Q: The site is a helical surface where greasy methionines and a phenylalanine lie among charged side chains, many of them acidic. How can a nanobody cover the former while giving the latter polar partners? The target is a hemerythrin HHE cation binding domain-containing protein from Variovorax.

Target sequence: MSAFDNALNHEIASLLASLSERLRPGPLDAPSQQMLHRLREVFSPALAAHDEWLSTQLFPALYESMAGSDAVCIRDMESGMRENHRSLAAQWRALAPLLGSDALPSTDAQALLPSIEPLAALCTHLADFERDELFPMAERLLSDEALARLRS

Starting nanobody: QVQLVETGGGLVQPGGSLRLSCAASGFTFSNFGMGWARQVPGKGLEWVSYISASGRTQYQDSVKGRFTISRDNAKSTVYLQMNSLKPEDTAVYYCATMHFGFRIRISGGSWGQGTQVTVSS

A: Initially, the binder's CDR1 lies by target Asp70 and Cys73, CDR2 by Asp132 and Glu133, and CDR3 spans Asp76 to Phe129. Numbering is sequential along each chain, not an antibody scheme. All structures and effects here are model predictions, untested by experiment. Each mutant is compared with the template, the best design so far.

Q: After S52N and F102L, how well does the nanobody bind?

A: Probably about as well as before, so the template stays. In CDR2, Asn52 rests against target Glu133 as serine does. In CDR3, Leu102 loses phenylalanine's contact with target His125, which seems dispensable here.

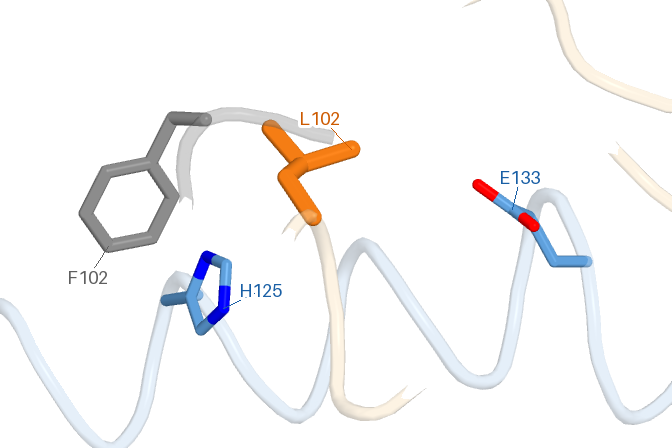
F102L near target His125 and Glu133, with the old binder overlaid on the new pose, the old side chain gray, the new orange and target residues blue. These views use one predicted model apiece and draw its polar contacts as dashes; the description keeps to bonds found in a majority of the models.

Q: With G26L and F32I, would it hold the target more firmly?

A: No, less firmly, by prediction, and no reliable pose emerges. In the template's CDR1, Gly26's backbone hydrogen-bonds to target Ser69, while Phe32 lies against target Asp70, Cys73, Ile74, Met77 and Met137. Isoleucine may cover that largely greasy patch poorly, though either change could be responsible.

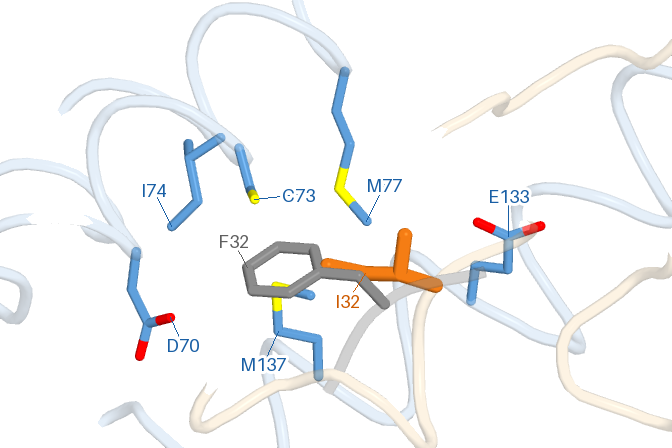
F32I among target Cys73, Ile74, Met77 and Met137.

Q: Estimate whether Q58N and H99P improve, impair or maintain binding.

A: They likely maintain it, and neither is kept. Position 58 in CDR2 has no lasting contact either way. Pro99 in CDR3 gives up histidine's contacts with target Asp76, Met77 and Phe129, while the binder's Met98 picks up Met77, perhaps compensating.

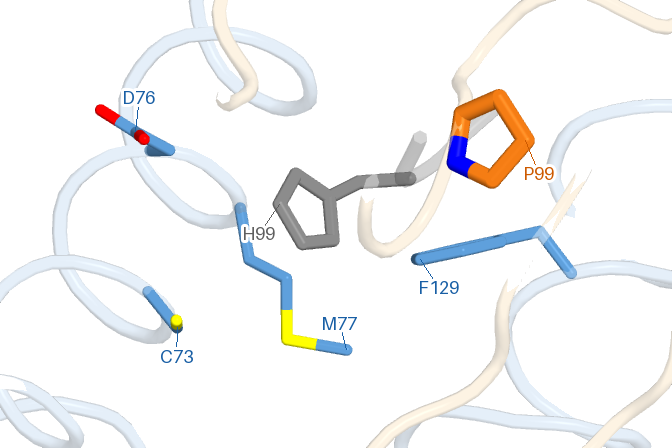
H99P near target Asp76, Met77 and Phe129.

Q: Would F32V and R105K tighten or loosen the grip?

A: Loosen it greatly, the prediction says, leaving the placement uncertain. Valine is much smaller than the Phe32 ring. Lysine keeps the charge of CDR3's Arg105 but may not reproduce its salt bridge to target Glu83.

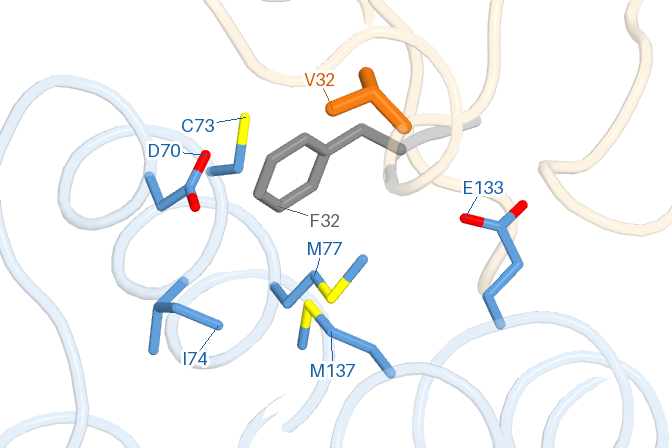
F32V near target Cys73, Ile74 and Met137.

Q: How well does it bind after G33F and R103I?

A: Probably less well. Phe33 in CDR1 reaches target Met77 and Phe129, and Ile103 in CDR3 meets target Asn84 and Leu122, where arginine has no stable contact. But Gly33's backbone hydrogen bond to target Glu133 goes, as does Phe32's contact with Met77. The added grease apparently fails to repay those losses.

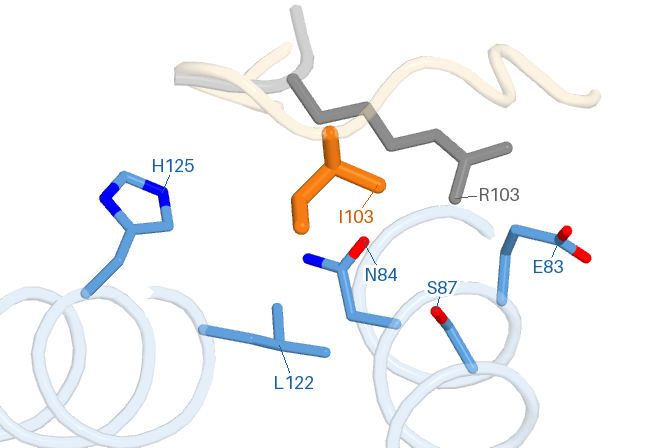
R103I near target Asn84 and Leu122.

Q: Would G33Y and R105Y give a firmer hold?

A: No, a far weaker one is predicted, without a trustworthy pose. A ring at 33 may again disturb the backbone bond to target Glu133, and neutral Tyr105 cannot form a salt bridge with target Glu83.

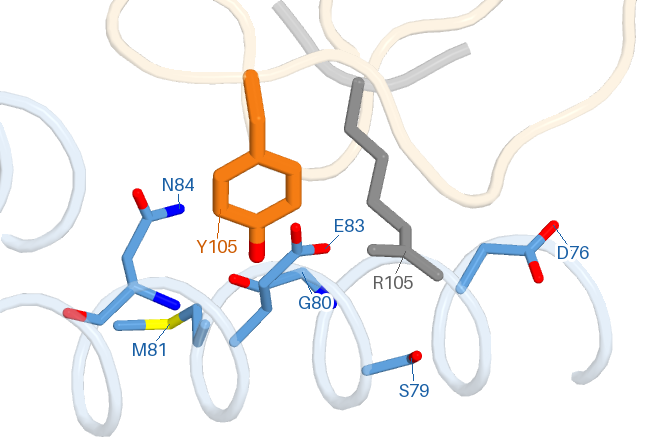
R105Y near target Glu83, with the mutant overlaid on the template's pose.

Q: Do F32M and G109S improve, impair or maintain binding?

A: They likely impair it severely, and the pose is unresolved. Methionine is greasy but lacks Phe32's flat, rigid face. Serine might also disturb the hydrogen bond from Gly109's backbone, in CDR3, to target Asp76.

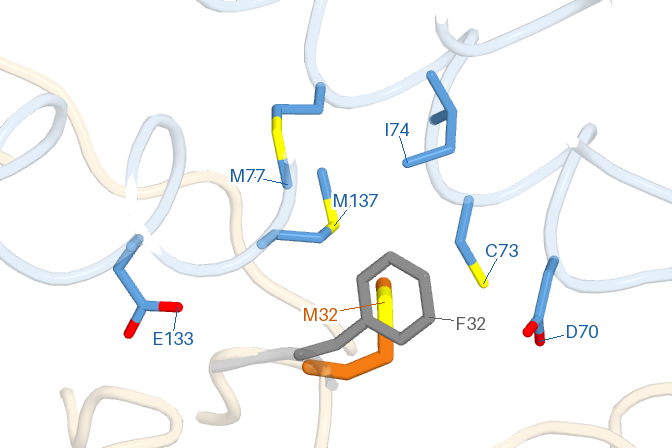
F32M near target Cys73, Ile74 and Met137, overlaid on the template's pose.

Q: Would S52Y and F100P tighten or loosen the grip?

A: Tighten it, by prediction, and this mutant becomes the template. Ser52 meets only target Glu133, whereas Tyr52 also covers Phe129 and Asp132, a plausible fit for a polar aromatic. Pro100 in CDR3 gives up phenylalanine's contacts with target Asn84, Leu126 and Phe129, while binder Ser110 gains a hydrogen bond to target Asp76. Neither change can be credited alone.

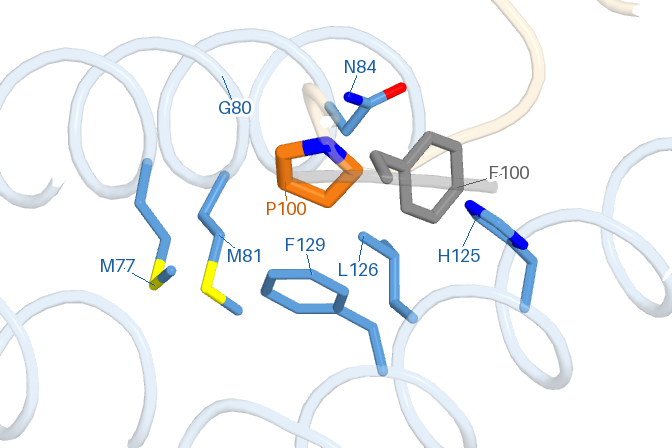
F100P near target Asn84, Leu126 and Phe129.

Q: After Y52R and G101F, how well does it bind?

A: Probably less well. Arg52 forms a salt bridge with target Asp132 but loses tyrosine's contact with Phe129. In CDR3, Phe101 settles against target Leu122 and His125, where glycine only grazes Asn84 and His125. Covering Phe129 may matter more than adding charge, or the loop may need glycine's flexibility.

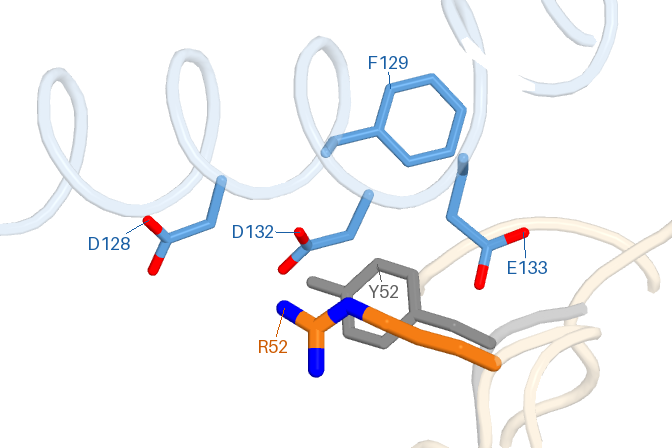
Y52R near target Phe129, Asp132 and Glu133.

Q: With F32P and R56K, would it hold on more firmly?

A: No, far less firmly in the model, which finds no convincing placement. Proline removes the Phe32 ring and constrains CDR1. In CDR2, Arg56 lies along target Asp132 and forms a salt bridge with it, despite the target's positive Arg131 nearby; lysine may imitate that imperfectly.

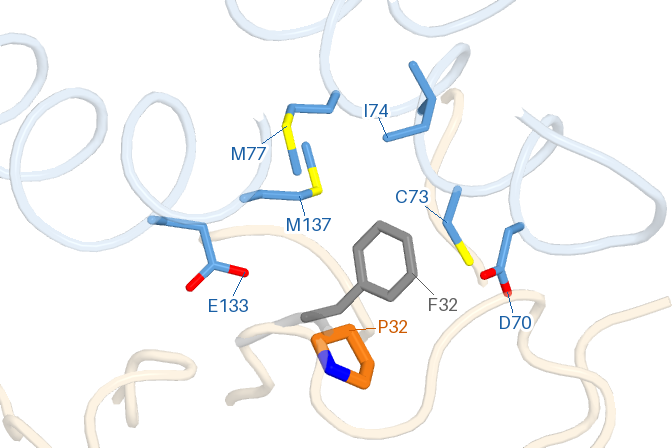
F32P near target Cys73, Ile74 and Met137, overlaid on the template's pose.

Q: Estimate the effect of H99G and G109Y on binding.

A: They likely improve it, and both enter the template. By now, neither His99 nor Gly109 keeps a stable contact. Gly99 just brushes target Phe129, while Tyr109 lies against target Cys73 and Asp76. Ser110's hydrogen bond goes, but binder Arg103 and Ile104 reach target His125 and Leu122, respectively, suggesting that CDR3 resettles.

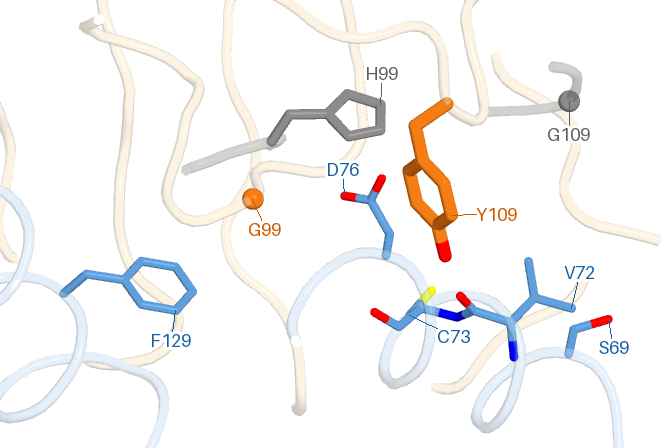
G109Y and H99G near target Cys73, Asp76 and Phe129, with the old binder overlaid on the new pose.

Q: Would N31D and Y109G tighten or loosen the grip?

A: Probably loosen it. Asp31 in CDR1 keeps the backbone bond to target Arg140 and adds a salt bridge, but sits near the like-charged target Asp70. Gly109 loses tyrosine's contact with target Cys73 and only skims Asp76. Repulsion, lost packing or both could explain it.

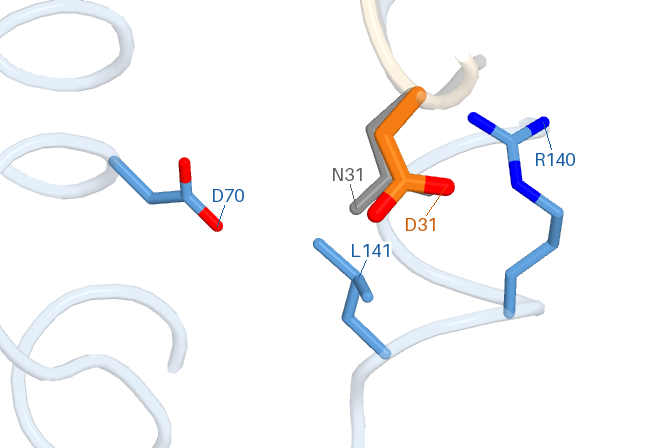
N31D near target Asp70 and Arg140.

Q: How well does it bind after S54Y and R56D?

A: Probably far less well, with no dependable pose. Asp56 replaces the salt bridge to target Asp132 with a likely repulsion. Tyrosine also adds bulk in CDR2 where Ser54 lightly meets that same aspartate.

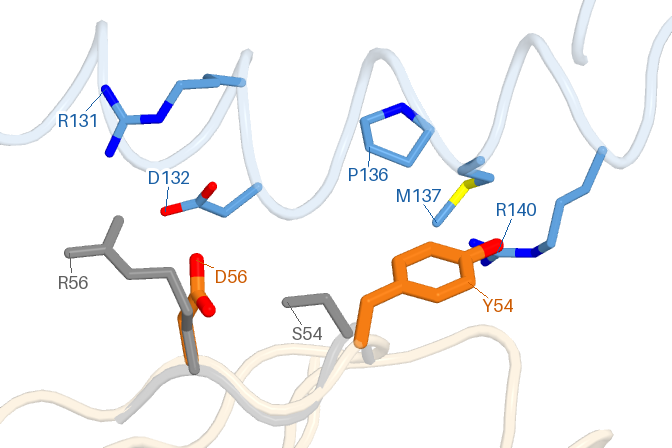
R56D and S54Y near target Arg131 and Asp132, overlaid on the template's pose.

Q: Would F27H and M98I make the hold firmer?

A: No, it is expected to weaken. In CDR1, the more polar His27 loses phenylalanine's packing against target Cys73 and only grazes Ser69 and Asp70. Ile98 meets target Phe129 more fully than methionine does, but Arg103 and Ile104 lose their target contacts, which may add to the cost.

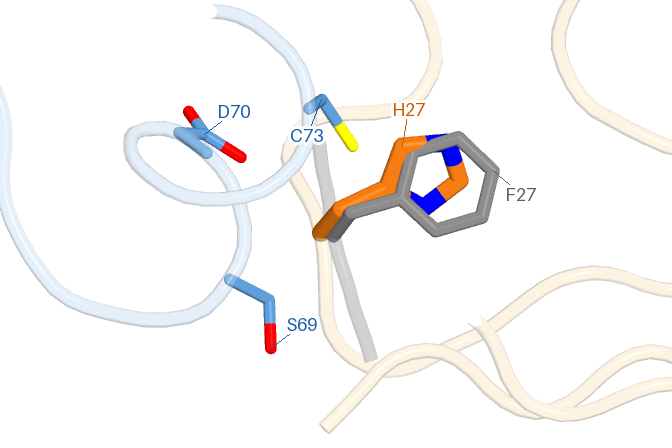
F27H near target Ser69, Asp70 and Cys73.

Q: Do T97F and G99M improve, impair or maintain binding?

A: They likely impair it. Unlike threonine, Phe97 in CDR3 reaches target Cys73 and Asp76, and Met99 extends beyond Phe129 to target Gly80, Met81 and Leu126. But the pose shifts: Pro100 loses the contacts it has acquired with Gly80 and Met81, and Arg103 leaves target His125. The bulk seems to displace existing packing.

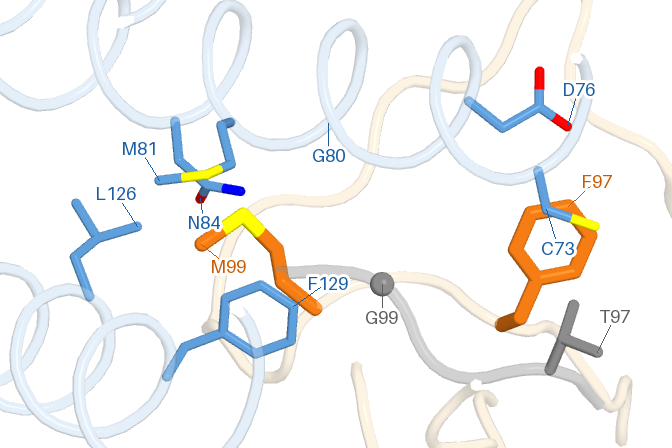
G99M and T97F near target Cys73, Asp76, Met81 and Phe129.

Q: Would Y52H and R56F tighten or loosen the grip?

A: Loosen it sharply, by prediction, and the pose becomes unreliable. Histidine offers less surface than Tyr52 to target Phe129, and Phe56 cannot pair with the charge of target Asp132.

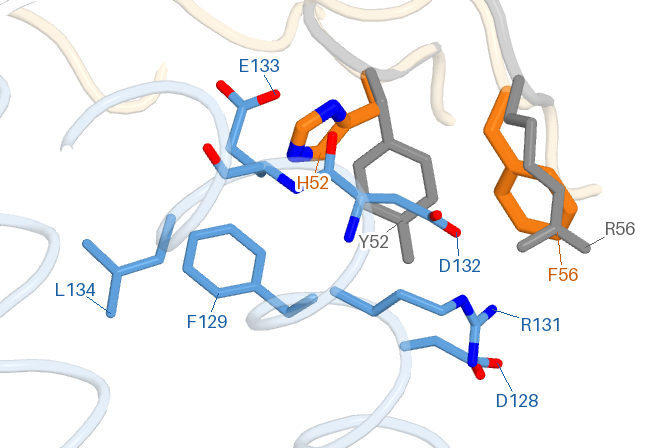
Y52H and R56F near target Phe129 and Asp132, overlaid on the template's pose.

Q: After A53L and I106Y, how well does it bind?

A: Probably better, and both join the template. Leu53 in CDR2 keeps alanine's backbone bond to target Glu133, nestles against Glu133 and Met137, and bonds backbone to backbone with Asp132. Binder Ser54 now hydrogen-bonds to Asp132 through backbone and side chain. In CDR3, Tyr106 reaches target Asp76, which isoleucine does not. These gains apparently outweigh lost contacts, including binder Asn31's bond to target Arg140.

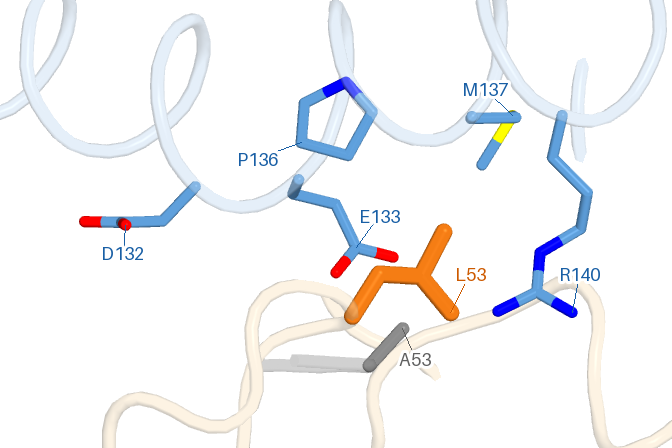
A53L near target Asp132, Glu133 and Met137.

Q: With S54H and F102V, would it hold the target more firmly?

A: No, far less firmly, the model says. His54 still touches target Asp132 but loses serine's hydrogen bonds; Leu53's bond and Arg56's packing there go too. Val102 only brushes target His125. Since losing that contact is tolerated in the F102L mutant, position 54 is the likelier cause, though it is not isolated.

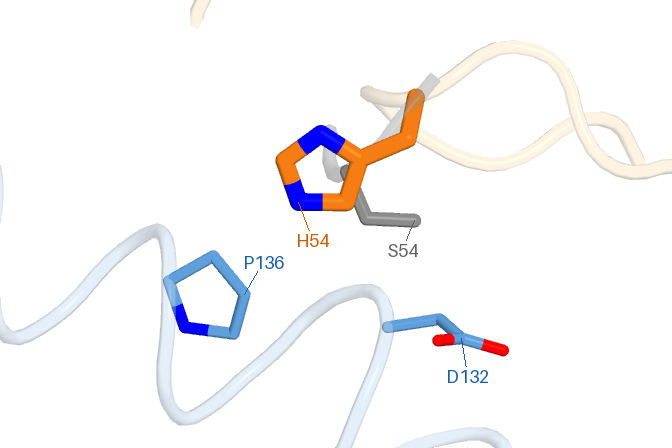
S54H near target Asp132 and Pro136.

Q: Which design comes out best?

A: The one carrying S52Y, A53L, H99G, F100P, I106Y and G109Y. It is predicted to bind far better than the start, with a confidently modelled interface.

Final sequence: QVQLVETGGGLVQPGGSLRLSCAASGFTFSNFGMGWARQVPGKGLEWVSYIYLSGRTQYQDSVKGRFTISRDNAKSTVYLQMNSLKPEDTAVYYCATMGPGFRIRYSGYSWGQGTQVTVSS

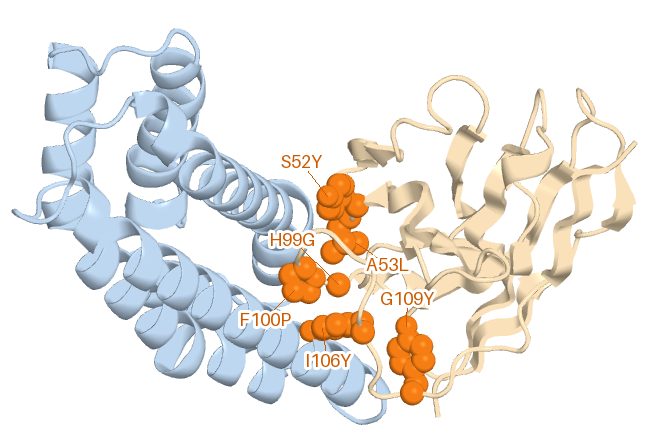
The final complex, with the target pale blue, the binder pale orange and side chains that differ from the start as orange spheres.

Q: What does this target want from a binder?

A: The changes come in pairs, so single-position lessons are inferences. In CDR1, the predictions favor Phe32 over target Cys73, Ile74 and Met137, polar Thr28 and Asn31 by target Asp70, and glycines at 26 and 33, whose backbones bond to target Ser69 and Glu133.

In CDR2, they favor aromatic Tyr52 on target Phe129, greasy Leu53 on Met137, small Ser54 hydrogen-bonding to Asp132, and Arg56 pairing with Asp128 and Asp132.

In CDR3, they favor a compact Gly99, Pro100 and Gly101, with the proline against target Gly80, Met81 and Phe129, and Tyr106 on Asp76. Tyr109 is retained, although it is not among the final contacts.

They disfavor replacing Phe32 or Arg56, and adding bulk at 33, 54, 99 or 101. Extra packing or a new salt bridge seems to help little when it costs existing contacts.